Antibody variants against the Bro-N domain of protein 201R

The starting design was an antibody Fv set against a largely helical face of the Bro-N domain of putative Bro-N domain-containing protein 201R, from Invertebrate iridescent virus 6. All structures and binding effects described here were computed, not measured.

Target: LINLKDCKEYMTITINGNEHQIKLAGIIEDPYFCGKDVCTILGYKDKEQALRKRVKSKHKKSLSELFEKKLPVVTTGNFFLGTQNELSYHEGKSIYINEPGLYNLIMSSEAPFAEQFQDMVYEKILPSIRKYG

Starting design: VH: EVQLVESGGGLVQPGRSLRLSCTASGFTFDDYFMSWVRQAPGKGLEWVAEIWNKDNVRHTEYAESVKGRFTISRDDSKSIVYLQMNSLRTEDTALYYCTRVDEEEDEETEDSYVYMDVWGKGTTVTVSS VL: DIQMTQSPSSVSASVGDRVTITCRASQSISSYLNWYQQKPGKAPKLLIYAASKLQSGVPSRFSGSGSGTDFTLTISSLQPEDFASYFCQQSYRLPLTFGGGTKVEME

Predicted structure:
């Protein structure tokens, strides 16, 4: 599970020595991830199609929707609840996905590092939960 | 041929309601944002409302002057966008245009340049005692 | 809201003249600016988007420039069909807002 201890700006993930950033919004209990950032890291070529096909409508929101609900919004290095910096139109159009959406994209990815995560989930994590709760 | 045809305008008294319709043809309606722009007689253009496409969860936005009174909606199966106008005021008198909103995205910067590339001929709403 | 101020409000010009219309935003809008042309009794028509990009089918005598707060639409050699009103419109932030318009009319 991804650690979101600050949820202020973005999450940094390292793959093969390269740092990648995923813009975040929301709170620890209901985090949202920038869909395009996730798709880029996972190697999806058609990001809009991936978000459309792999993420259910209930697991994604536009950043504008998140802003209207006064959830924390992470943009260009700033964390805010919509009081100081209003979203630009193109920022507001960005699709953010919650944890189930994130996991669906990961589980559907052909990227080698995603396959390692998939294998761990299928072979170790879910069997362990089934056995021990 | 890409076409937008508005209907539903008319003369109404203040406080009454009207519903405008805009029928689209000649393009994949589901892929586009749609908007309403109005123009009072002899005046400039005022953006009124916008509804996003299915992939952007059909988010809606409104000008402050109409928020709470107007509701934009769409029926993708019929390729129609609606504008429900409640509690009409004399200052709502205008020619109402339906527009198709297109975009060009810069994949490197993620900038999204939006613009209204197709306009209908408009439908006239007159609010008068 | 982002206010868009156009100047001049009207200009009298002759065929062949170079016409320059300016648009100023109340805050930086980067290059998120469109220009529309509207002939009497007709719907507006998109000319330029992203400050300087010509819409398909628009003659090359139209050009746009600027970024930030100050933008310019130029018609290099005015033609009879260019007598119309011109509107700038920012697409940087909702609500979308238009300039007040500039009427280009025959001298």
């Amino acid at each position: 599970l991804i650690n979101l201890k600050d949820c202020k700006e973005y999450m940094t993930i390292t793959i093969n020595g390269n740092e990648h950033q995923i813009k975040l919004a929301g709170i620890i209990e209901d985090p949202y991830f920038c869909g395009k950032d996730v798709c880029t890291i996972l190697g999806y070529k058609d990001k809009e199609q991936a978000l459309r096909k792999r993420v259910k409508s209930k697991h994604k929101k536009s950043l504008s929707e998140l802003f209207e609900k006064k959830l924390p919004v992470v943009t260009t290095g700033n964390f805010f609840l919509g009081t100081q910096n209003e979203l630009s139109y193109h920022e507001g159009k960005s699709i953010y996905i919650n944890e189930p959406g994130l996991y669906n994209l990961i589980m559907s990815s052909e990227a080698p590092f995603a396959e390692q995560f998939q294998d761990m989930v299928y072979e170790k994590i879910l069997p362990s939960i089934r056995k021990y709760g | 041929e890409v076409q937008l045809v508005e209907s539903g305008g008319g003369l109404v008294q203040p406080g009454r309601s009207l519903r405008l319709s805009c029928t689209a043809s000649g393009f994949t309606f589901d892929d586009y944002f749609m908007s309403w722009v109005r123009q009072a007689p002899g005046k400039g253009l005022e953006w009124v409302a916008e509804i996003w496409n299915k992939d952007n969860v059909r988010h809606t936005e409104y000008a402050e002057s109409v928020k709470g009174r107007f509701t934009i909606s769409r029926d993708d199966s019929k390729s129609i966008v609606y504008l429900q106008m409640n509690s009409l005021r004399t200052e709502d008198t205008a020619l109402y245009y339906c527009t198709r909103v297109d975009e060009e995205e810069d994949e490197e910067t993620e900038d999204s340049y939006v613009y209204m590339d197709v306009w209908g001929k408009g439908t006239t709403v007159t609010v008068s005692s | 809201d982002i206010q868009m101020t156009q100047s001049p409000s009207s200009v009298s010009a002759s065929v062949g003249d170079r016409v320059t219309i300016t648009c100023r935003a109340s805050q930086s809008i980067s290059s998120y600016l469109n220009w529309y042309q509207q002939k009497p009794g007709k719907a507006p028509k998109l000319l330029i988007y992203a400050a300087s990009k010509l819409q398909s089918g628009v003659p090359s005598r139209f050009s746009g420039s600027g970024s930030g707060t100050d933008f310019t639409l130029t018609i290099s050699s005015l033609q009879p069909e260019d007598f119309a009103s011109y509107f700038c419109q920012q697409s940087y932030r909702l609500p979308l807002t238009f300039g007040g318009g500039t009427k280009v009319e025959m001298e």

Heavy and light chain residues carry the prefixes H: and L:, and target residues carry none. Numbering is sequential along each chain, without an antibody scheme.

The target's Y89 lay among H:W52, H:V114, L:L94 and L:L96, hydrogen bonding to H:E50 and, backbone to backbone, to L:Y92. H:F33 and H:W52 rested against K93. Salt bridges joined H:E103 to K93, H:E105 to K36, H:D55 to R52 and L:R93 to E86. Each round altered the template, meaning the best design so far, and was compared with it.

Round 1 made H:D111E/H:V114P/L:L94F. The aspartate had grazed H90, while the valine and leucine lay against Y89. The result was a predicted gain, and this design became the template. H:E111 now rested on H90, and H:P114 and L:F94 enclosed Y89, joined by H:F33 and closer contact from H:E50. A snugger pocket for the tyrosine may explain the gain, though no swap was isolated.

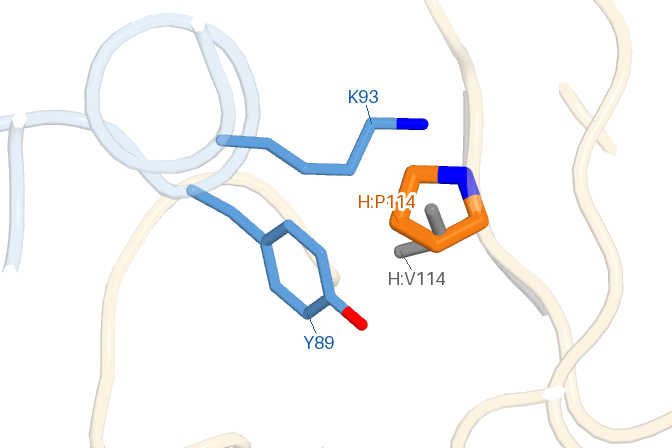
H:V114P near Y89 and K93, with the old side chain gray, the new one orange and target residues blue. Dashes in these pictures mark polar contacts in a single prediction; a bond that most other predictions lack is treated as absent in the text.

Round 2 tried L:R93K, at a CDR-L3 arginine that leaned on E86. Computed binding stayed level, so the template stood. The lysine only skimmed N85, E86, L87 and Y89, suggesting that close contact here was dispensable.

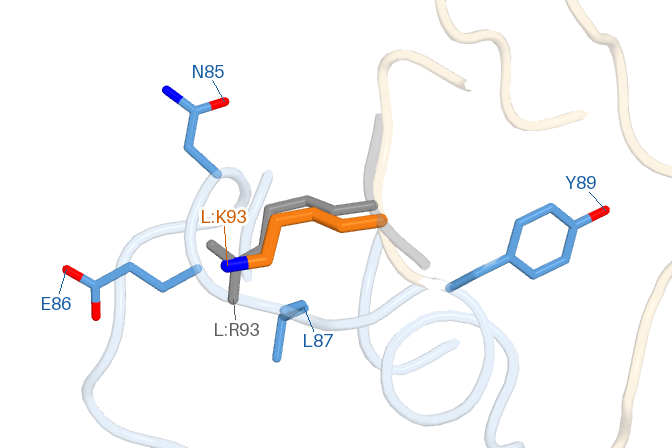
L:R93K beside N85, E86, L87 and Y89.

In round 3, H:E111L replaced the CDR-H3 glutamate lying against H90. Predicted affinity hardly moved, and the swap was dropped. Leucine covered H90 too, although L:Y32 lost its contact there. The negative charge appeared unnecessary.

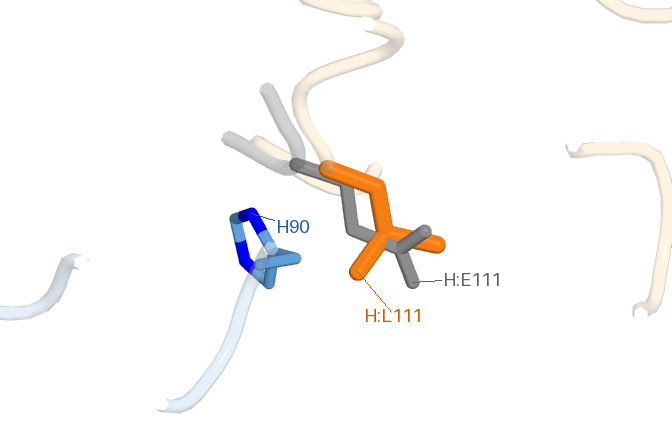
H:E111L next to H90.

Round 4 shortened the same H90 neighbor with H:E111D. The variant matched the template in silico and was not kept. Aspartate now both touched and hydrogen bonded to H90. Since this undid one swap from round 1, that gain probably came from one or both of the others.

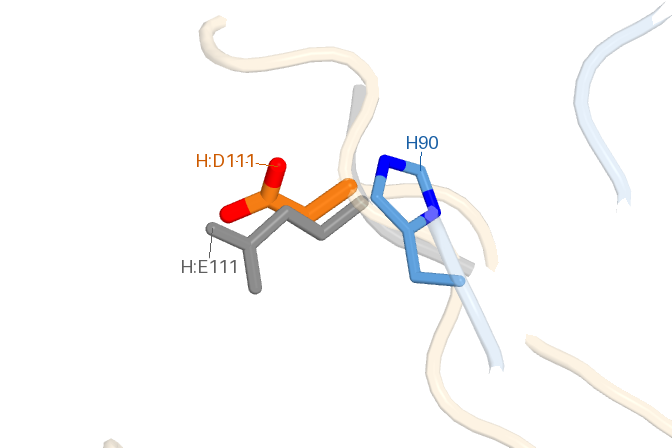
H:E111D next to H90.

Round 5 combined H:E103D/H:E111K. H:E103 had paired with K93 while sitting near the like charge of E48, and H:E111 touched H90. With no predicted gain or loss, the template remained. H:D103 kept both neighbors and H:K111 still met H90, so even a charge reversal seemed tolerable there.

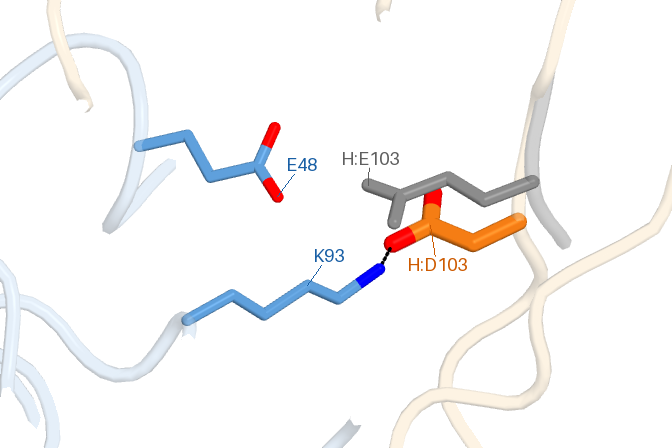
H:E103D with E48 and K93.

Round 6 introduced H:E111H/L:S91F, where the glutamate met H90 and the serine just reached Y89. Computed binding was about the same, and neither swap was retained. The histidine stayed on H90. L:F91 settled against Y89 as L:L96 lost it, perhaps trading one hydrophobic contact for another.

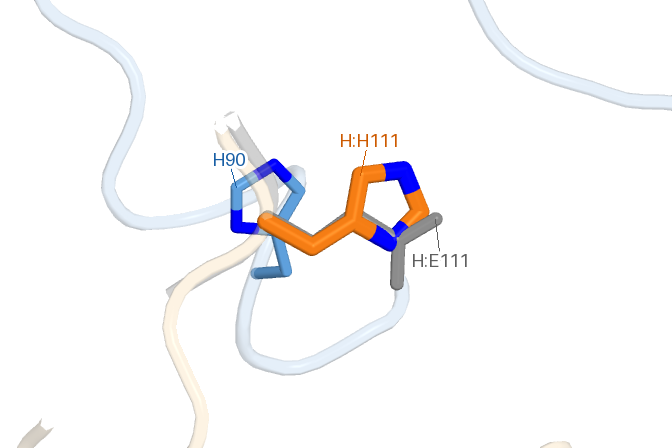
H:E111H beside H90.

Round 7 turned to CDR-H2 with H:N56Y, at an asparagine that only brushed K93 and I95. Predicted affinity was slightly higher, and the swap entered the template. The tyrosine lay against both residues, its larger ring probably reaching nonpolar surface on the isoleucine and the lysine's stem.

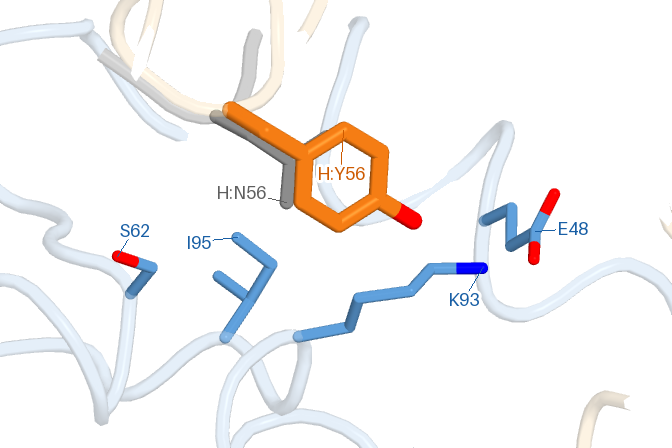
H:N56Y among E48, S62, K93 and I95.

Round 8 exchanged that ring on K93 and I95 for an acid, H:Y56D. The model rated it about equally likely to bind, and tyrosine stayed. The aspartate touched S57 and formed a salt bridge with K60, while H:K54 paired with E48 and H:V57 met S62 and I95. These alternative contacts may have compensated for the ring.

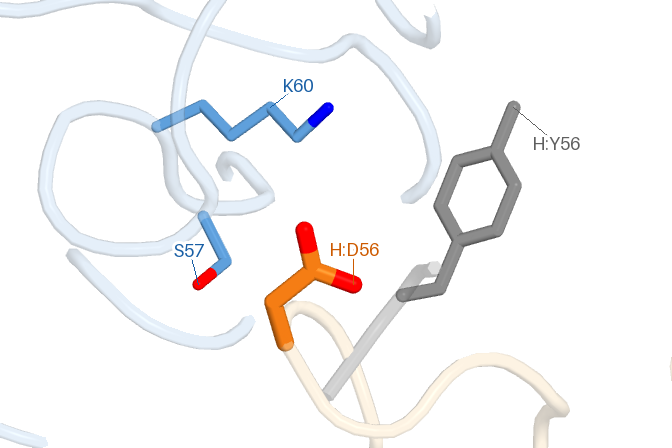
H:Y56D near S57 and K60, with the old binder overlaid on the new pose.

Round 9 tested H:H59N, at a histidine resting on S64. Computed binding held steady, leaving the template as it was. Asparagine scarcely reached S64, but H:E61 hydrogen bonded to it and H:D55 paired with R52, possibly making up the difference.

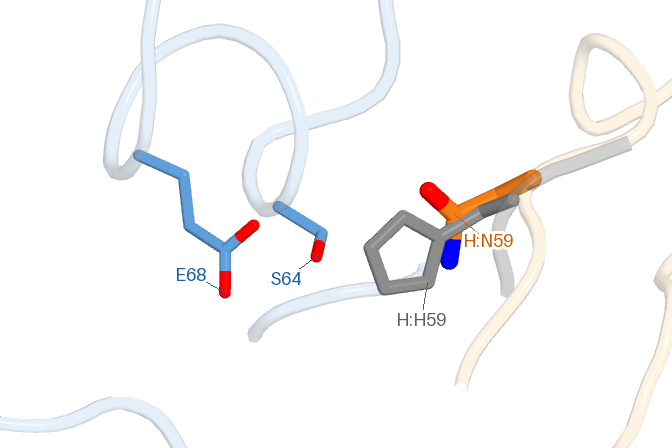
H:H59N with S64 and E68.

Round 10 applied H:E103D/H:E111D/H:S112H. The glutamates had engaged K93 and H90 respectively, and the serine hydrogen bonded to both. Predicted affinity was similar, and nothing was carried forward. The aspartates kept those partners, and H:H112 added hydrogen bonds to K36 and E48. Such polar bonds may only repay the cost of displacing water.

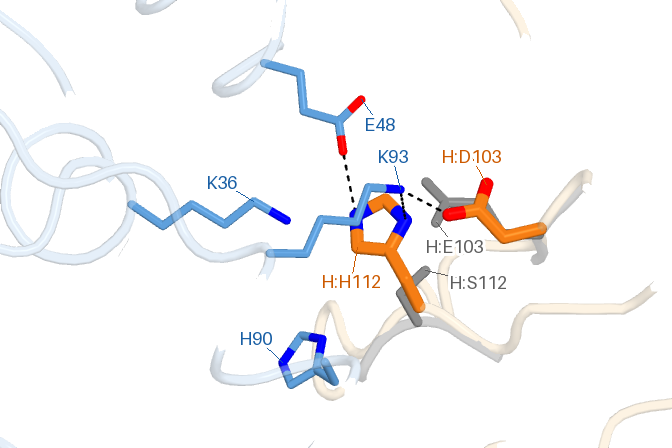
H:S112H and H:E103D among K36, E48, H90 and K93.

Round 11 made H:Y56N/H:S112P/H:P114V, changing the ring on K93 and I95, the serine bonded to H90 and K93, and the proline on Y89. It underperformed in silico and was discarded. H:N56 made only glancing contact, H:P112 touched H90 without either hydrogen bond, and H:V114 met Y89 and K93. Proline has no hydroxyl or backbone NH to offer, but the two reversions could equally have caused the loss.

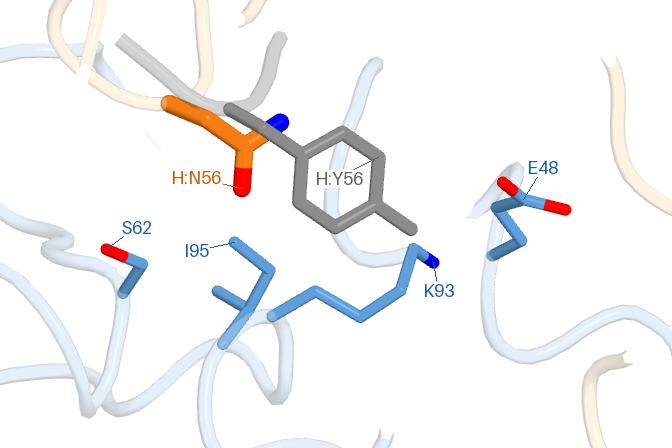
H:Y56N among E48, S62, K93 and I95.

Round 12 paired H:E50S/H:V101L. The glutamate had hydrogen bonded to Y89, which the valine grazed. Computed binding showed no clear change, and the template stood. H:S50 lost the target and H:L101 remained marginal, but H:E103 now bonded to Y89, perhaps standing in for the missing acid.

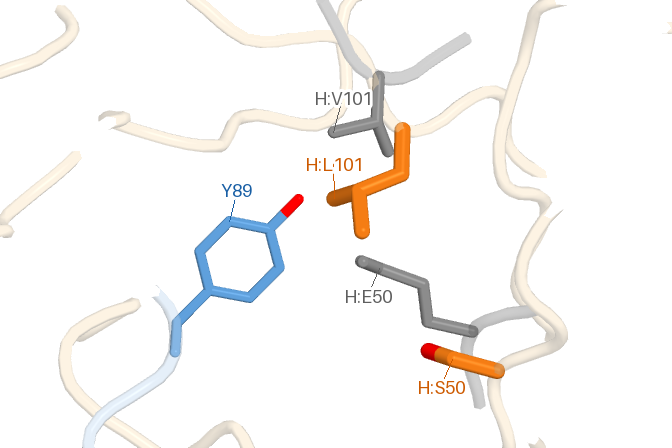
H:E50S and H:V101L around Y89.

Round 13 tried H:F33Y/H:W52S/H:E111Y. The phenylalanine had touched Y89 and K93, the tryptophan spanned S64, G92 and K93, and the glutamate met H90. A large predicted loss ruled the variant out. The model could not place it reliably, so its contacts offered no explanation. Removing the broad tryptophan ring is a plausible cause, though either new tyrosine could have contributed.

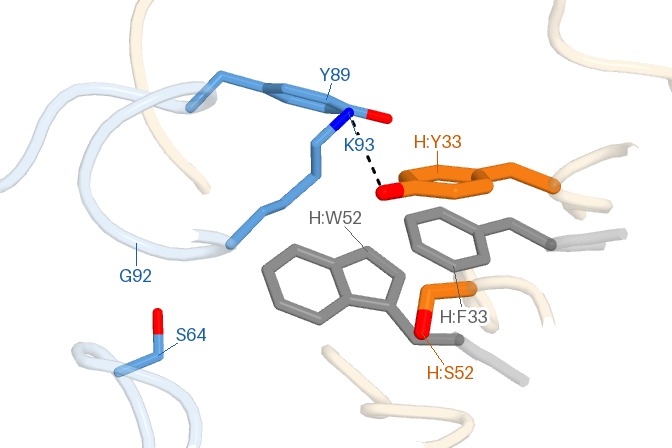
H:F33Y and H:W52S with S64, Y89, G92 and K93.

Round 14 brought H:Y56F/L:R93L/L:F94L, at residues touching K93 and I95, E86, and Y89 respectively. It performed on a par with the template in silico and was set aside. Each replacement kept those neighbors, although the E86 salt bridge disappeared. Neither that bridge nor the tyrosine hydroxyl seemed essential, and leucine apparently sufficed beside Y89.

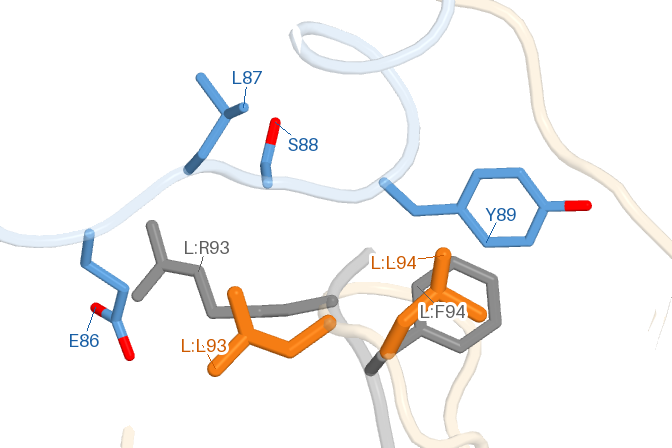
L:R93L and L:F94L along E86, L87, S88 and Y89.

In round 15, L:Y32D/L:F94G replaced rings lying on H90 and Y89 respectively. Computed binding went down, and the template was retained. L:D32 had no lasting contact, and L:G94 made a backbone hydrogen bond to N85 but left Y89. Glycine probably removed a wall of the pocket, although its effect cannot be separated from the aspartate's.

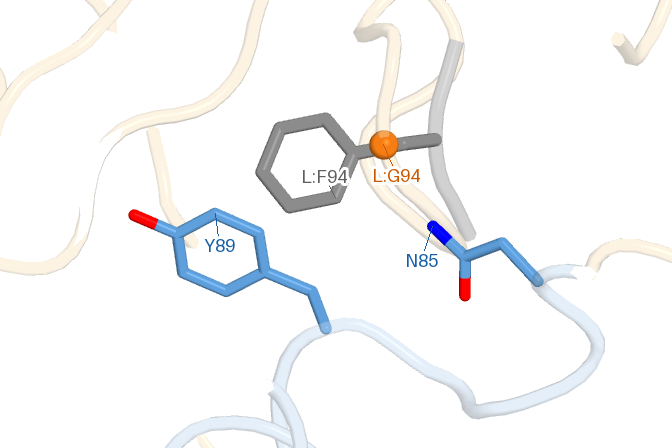
L:F94G near N85 and Y89.

Round 16 made H:V57H/L:L33V. The valine had just reached E65, and the leucine had no regular contact with the target. Predicted affinity was far higher, and both swaps joined the template. H:H57 lay against E65 and hydrogen bonded to it and to the side chain and backbone of S57, while H:Y56 gained S62. Histidine can both donate and accept hydrogen bonds, which likely suited this polar patch. L:V33 stayed off the target, but an indirect contribution remains possible.

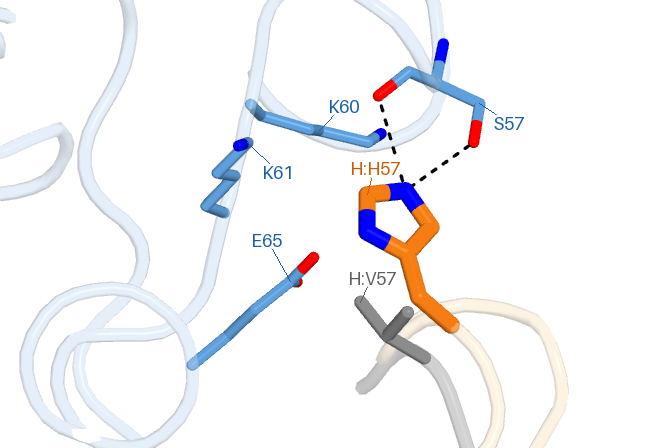
H:V57H among S57, K60, K61 and E65.

Round 17 combined H:Y56N/H:E110W/L:R93M. The tyrosine had covered S62, K93 and I95, while the glutamate and arginine formed salt bridges with K47 and E86. By the model, the variant was far less likely to bind, and it was dropped. H:N56 made only faint contact, H:W110 lay on K36 and K47, and L:M93 on E86. Both bridges were gone, as was the bond from H:H57 to the S57 backbone. Weakened CDR-H2 contacts and lost charge pairs may have acted together.

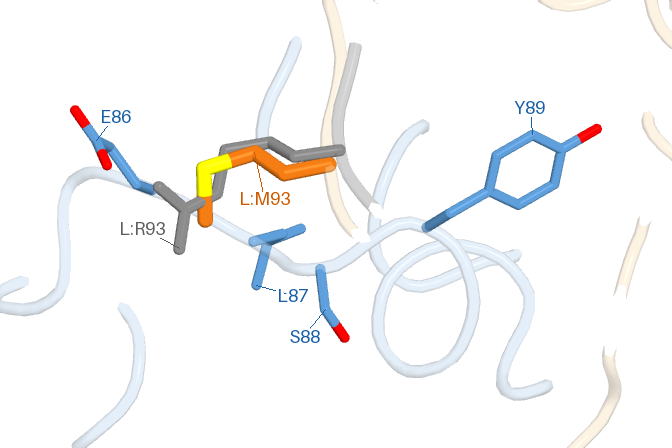
L:R93M along E86, L87, S88 and Y89.

Round 18 tested H:E104Y/H:E111D/L:S30D, where only H:E111, on H90, had consistently touched the target. Computed binding was essentially unchanged, and the template stayed. H:D111 hydrogen bonded to H90, as before. The other two remained out of contact, which probably explains their tolerance.

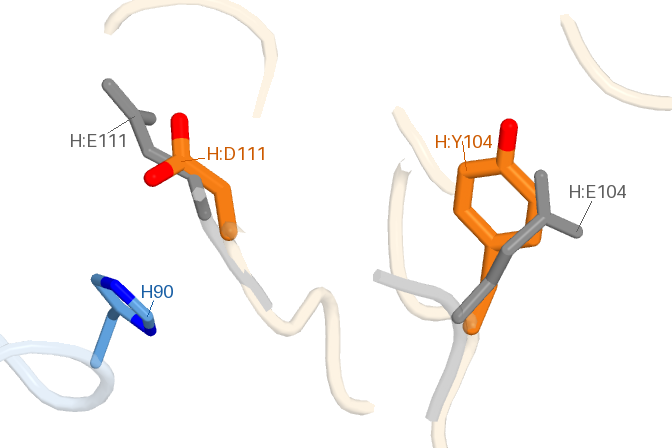
H:E111D and H:E104Y, shown with H90.

Round 19 introduced H:W52T/L:Y32D, at the tryptophan over S64, G92 and K93 and the tyrosine on H90. Predicted affinity was lower, so neither was kept. H:T52 lost the target, L:D32 only brushed H90, and H:S112 gave up its bonds to H90 and K93. Small polar side chains probably could not fill the space of the rings, though each swap's share is unknown.

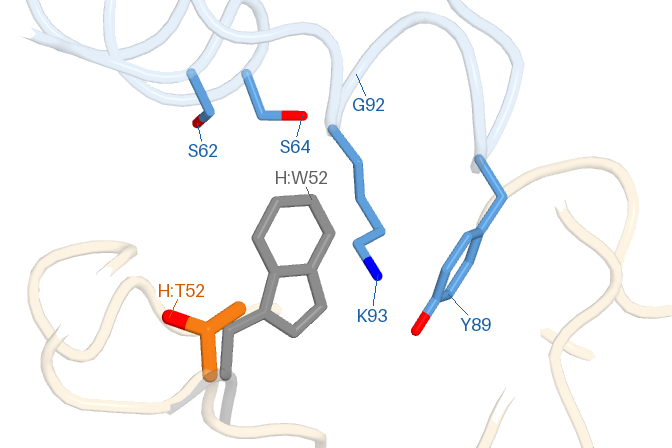
H:W52T with S62, S64, Y89, G92 and K93.

The best design overall came from round 16 and carried H:N56Y/H:V57H/H:D111E/H:V114P/L:L33V/L:L94F. It far outperformed the start in silico, with a moderately confident predicted interface.

Final design: VH: EVQLVESGGGLVQPGRSLRLSCTASGFTFDDYFMSWVRQAPGKGLEWVAEIWNKDYHRHTEYAESVKGRFTISRDDSKSIVYLQMNSLRTEDTALYYCTRVDEEEDEETEESYPYMDVWGKGTTVTVSS VL: DIQMTQSPSSVSASVGDRVTITCRASQSISSYVNWYQQKPGKAPKLLIYAASKLQSGVPSRFSGSGSGTDFTLTISSLQPEDFASYFCQQSYRFPLTFGGGTKVEME

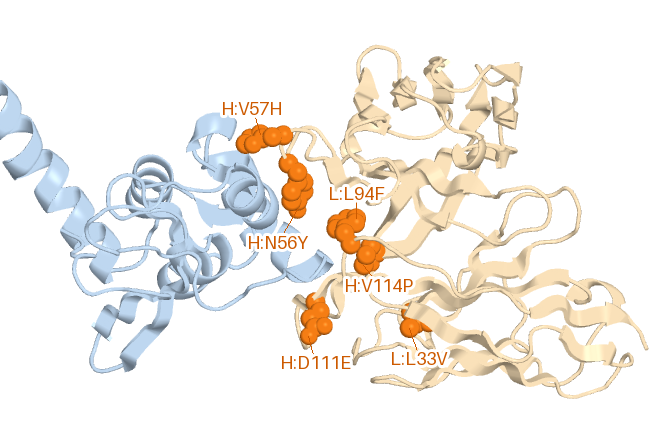
The final complex, with the target pale blue, the binder pale orange and side chains that differ from the start as orange spheres.

The predictions favor a binder that encloses Y89, covers G92 and K93, and reaches the polar patch at S57 and E65. Around Y89, that means nonpolar side chains such as H:P114, L:L96 and phenylalanine or leucine at L:94, together with the L:Y92 backbone bond and an acid to accept a hydrogen bond. Around K93, it means the rings of H:F33 and H:W52 and an acid at H:103. Tyrosine had a slight edge over asparagine at H:56, where phenylalanine also served, as did aspartate through different contacts. Histidine at H:57, introduced alongside L:V33, accompanied the largest predicted gain.

H:111 accepted acidic, basic and aliphatic side chains, and L:93 did not require arginine. The predictions argue against shrinking H:W52, stripping the rings from L:Y32 and L:F94 together, and returning H:56 to asparagine alongside changes such as H:S112P or H:E110W. Every predicted loss involved several swaps, so these cautions apply most firmly to the combinations tried.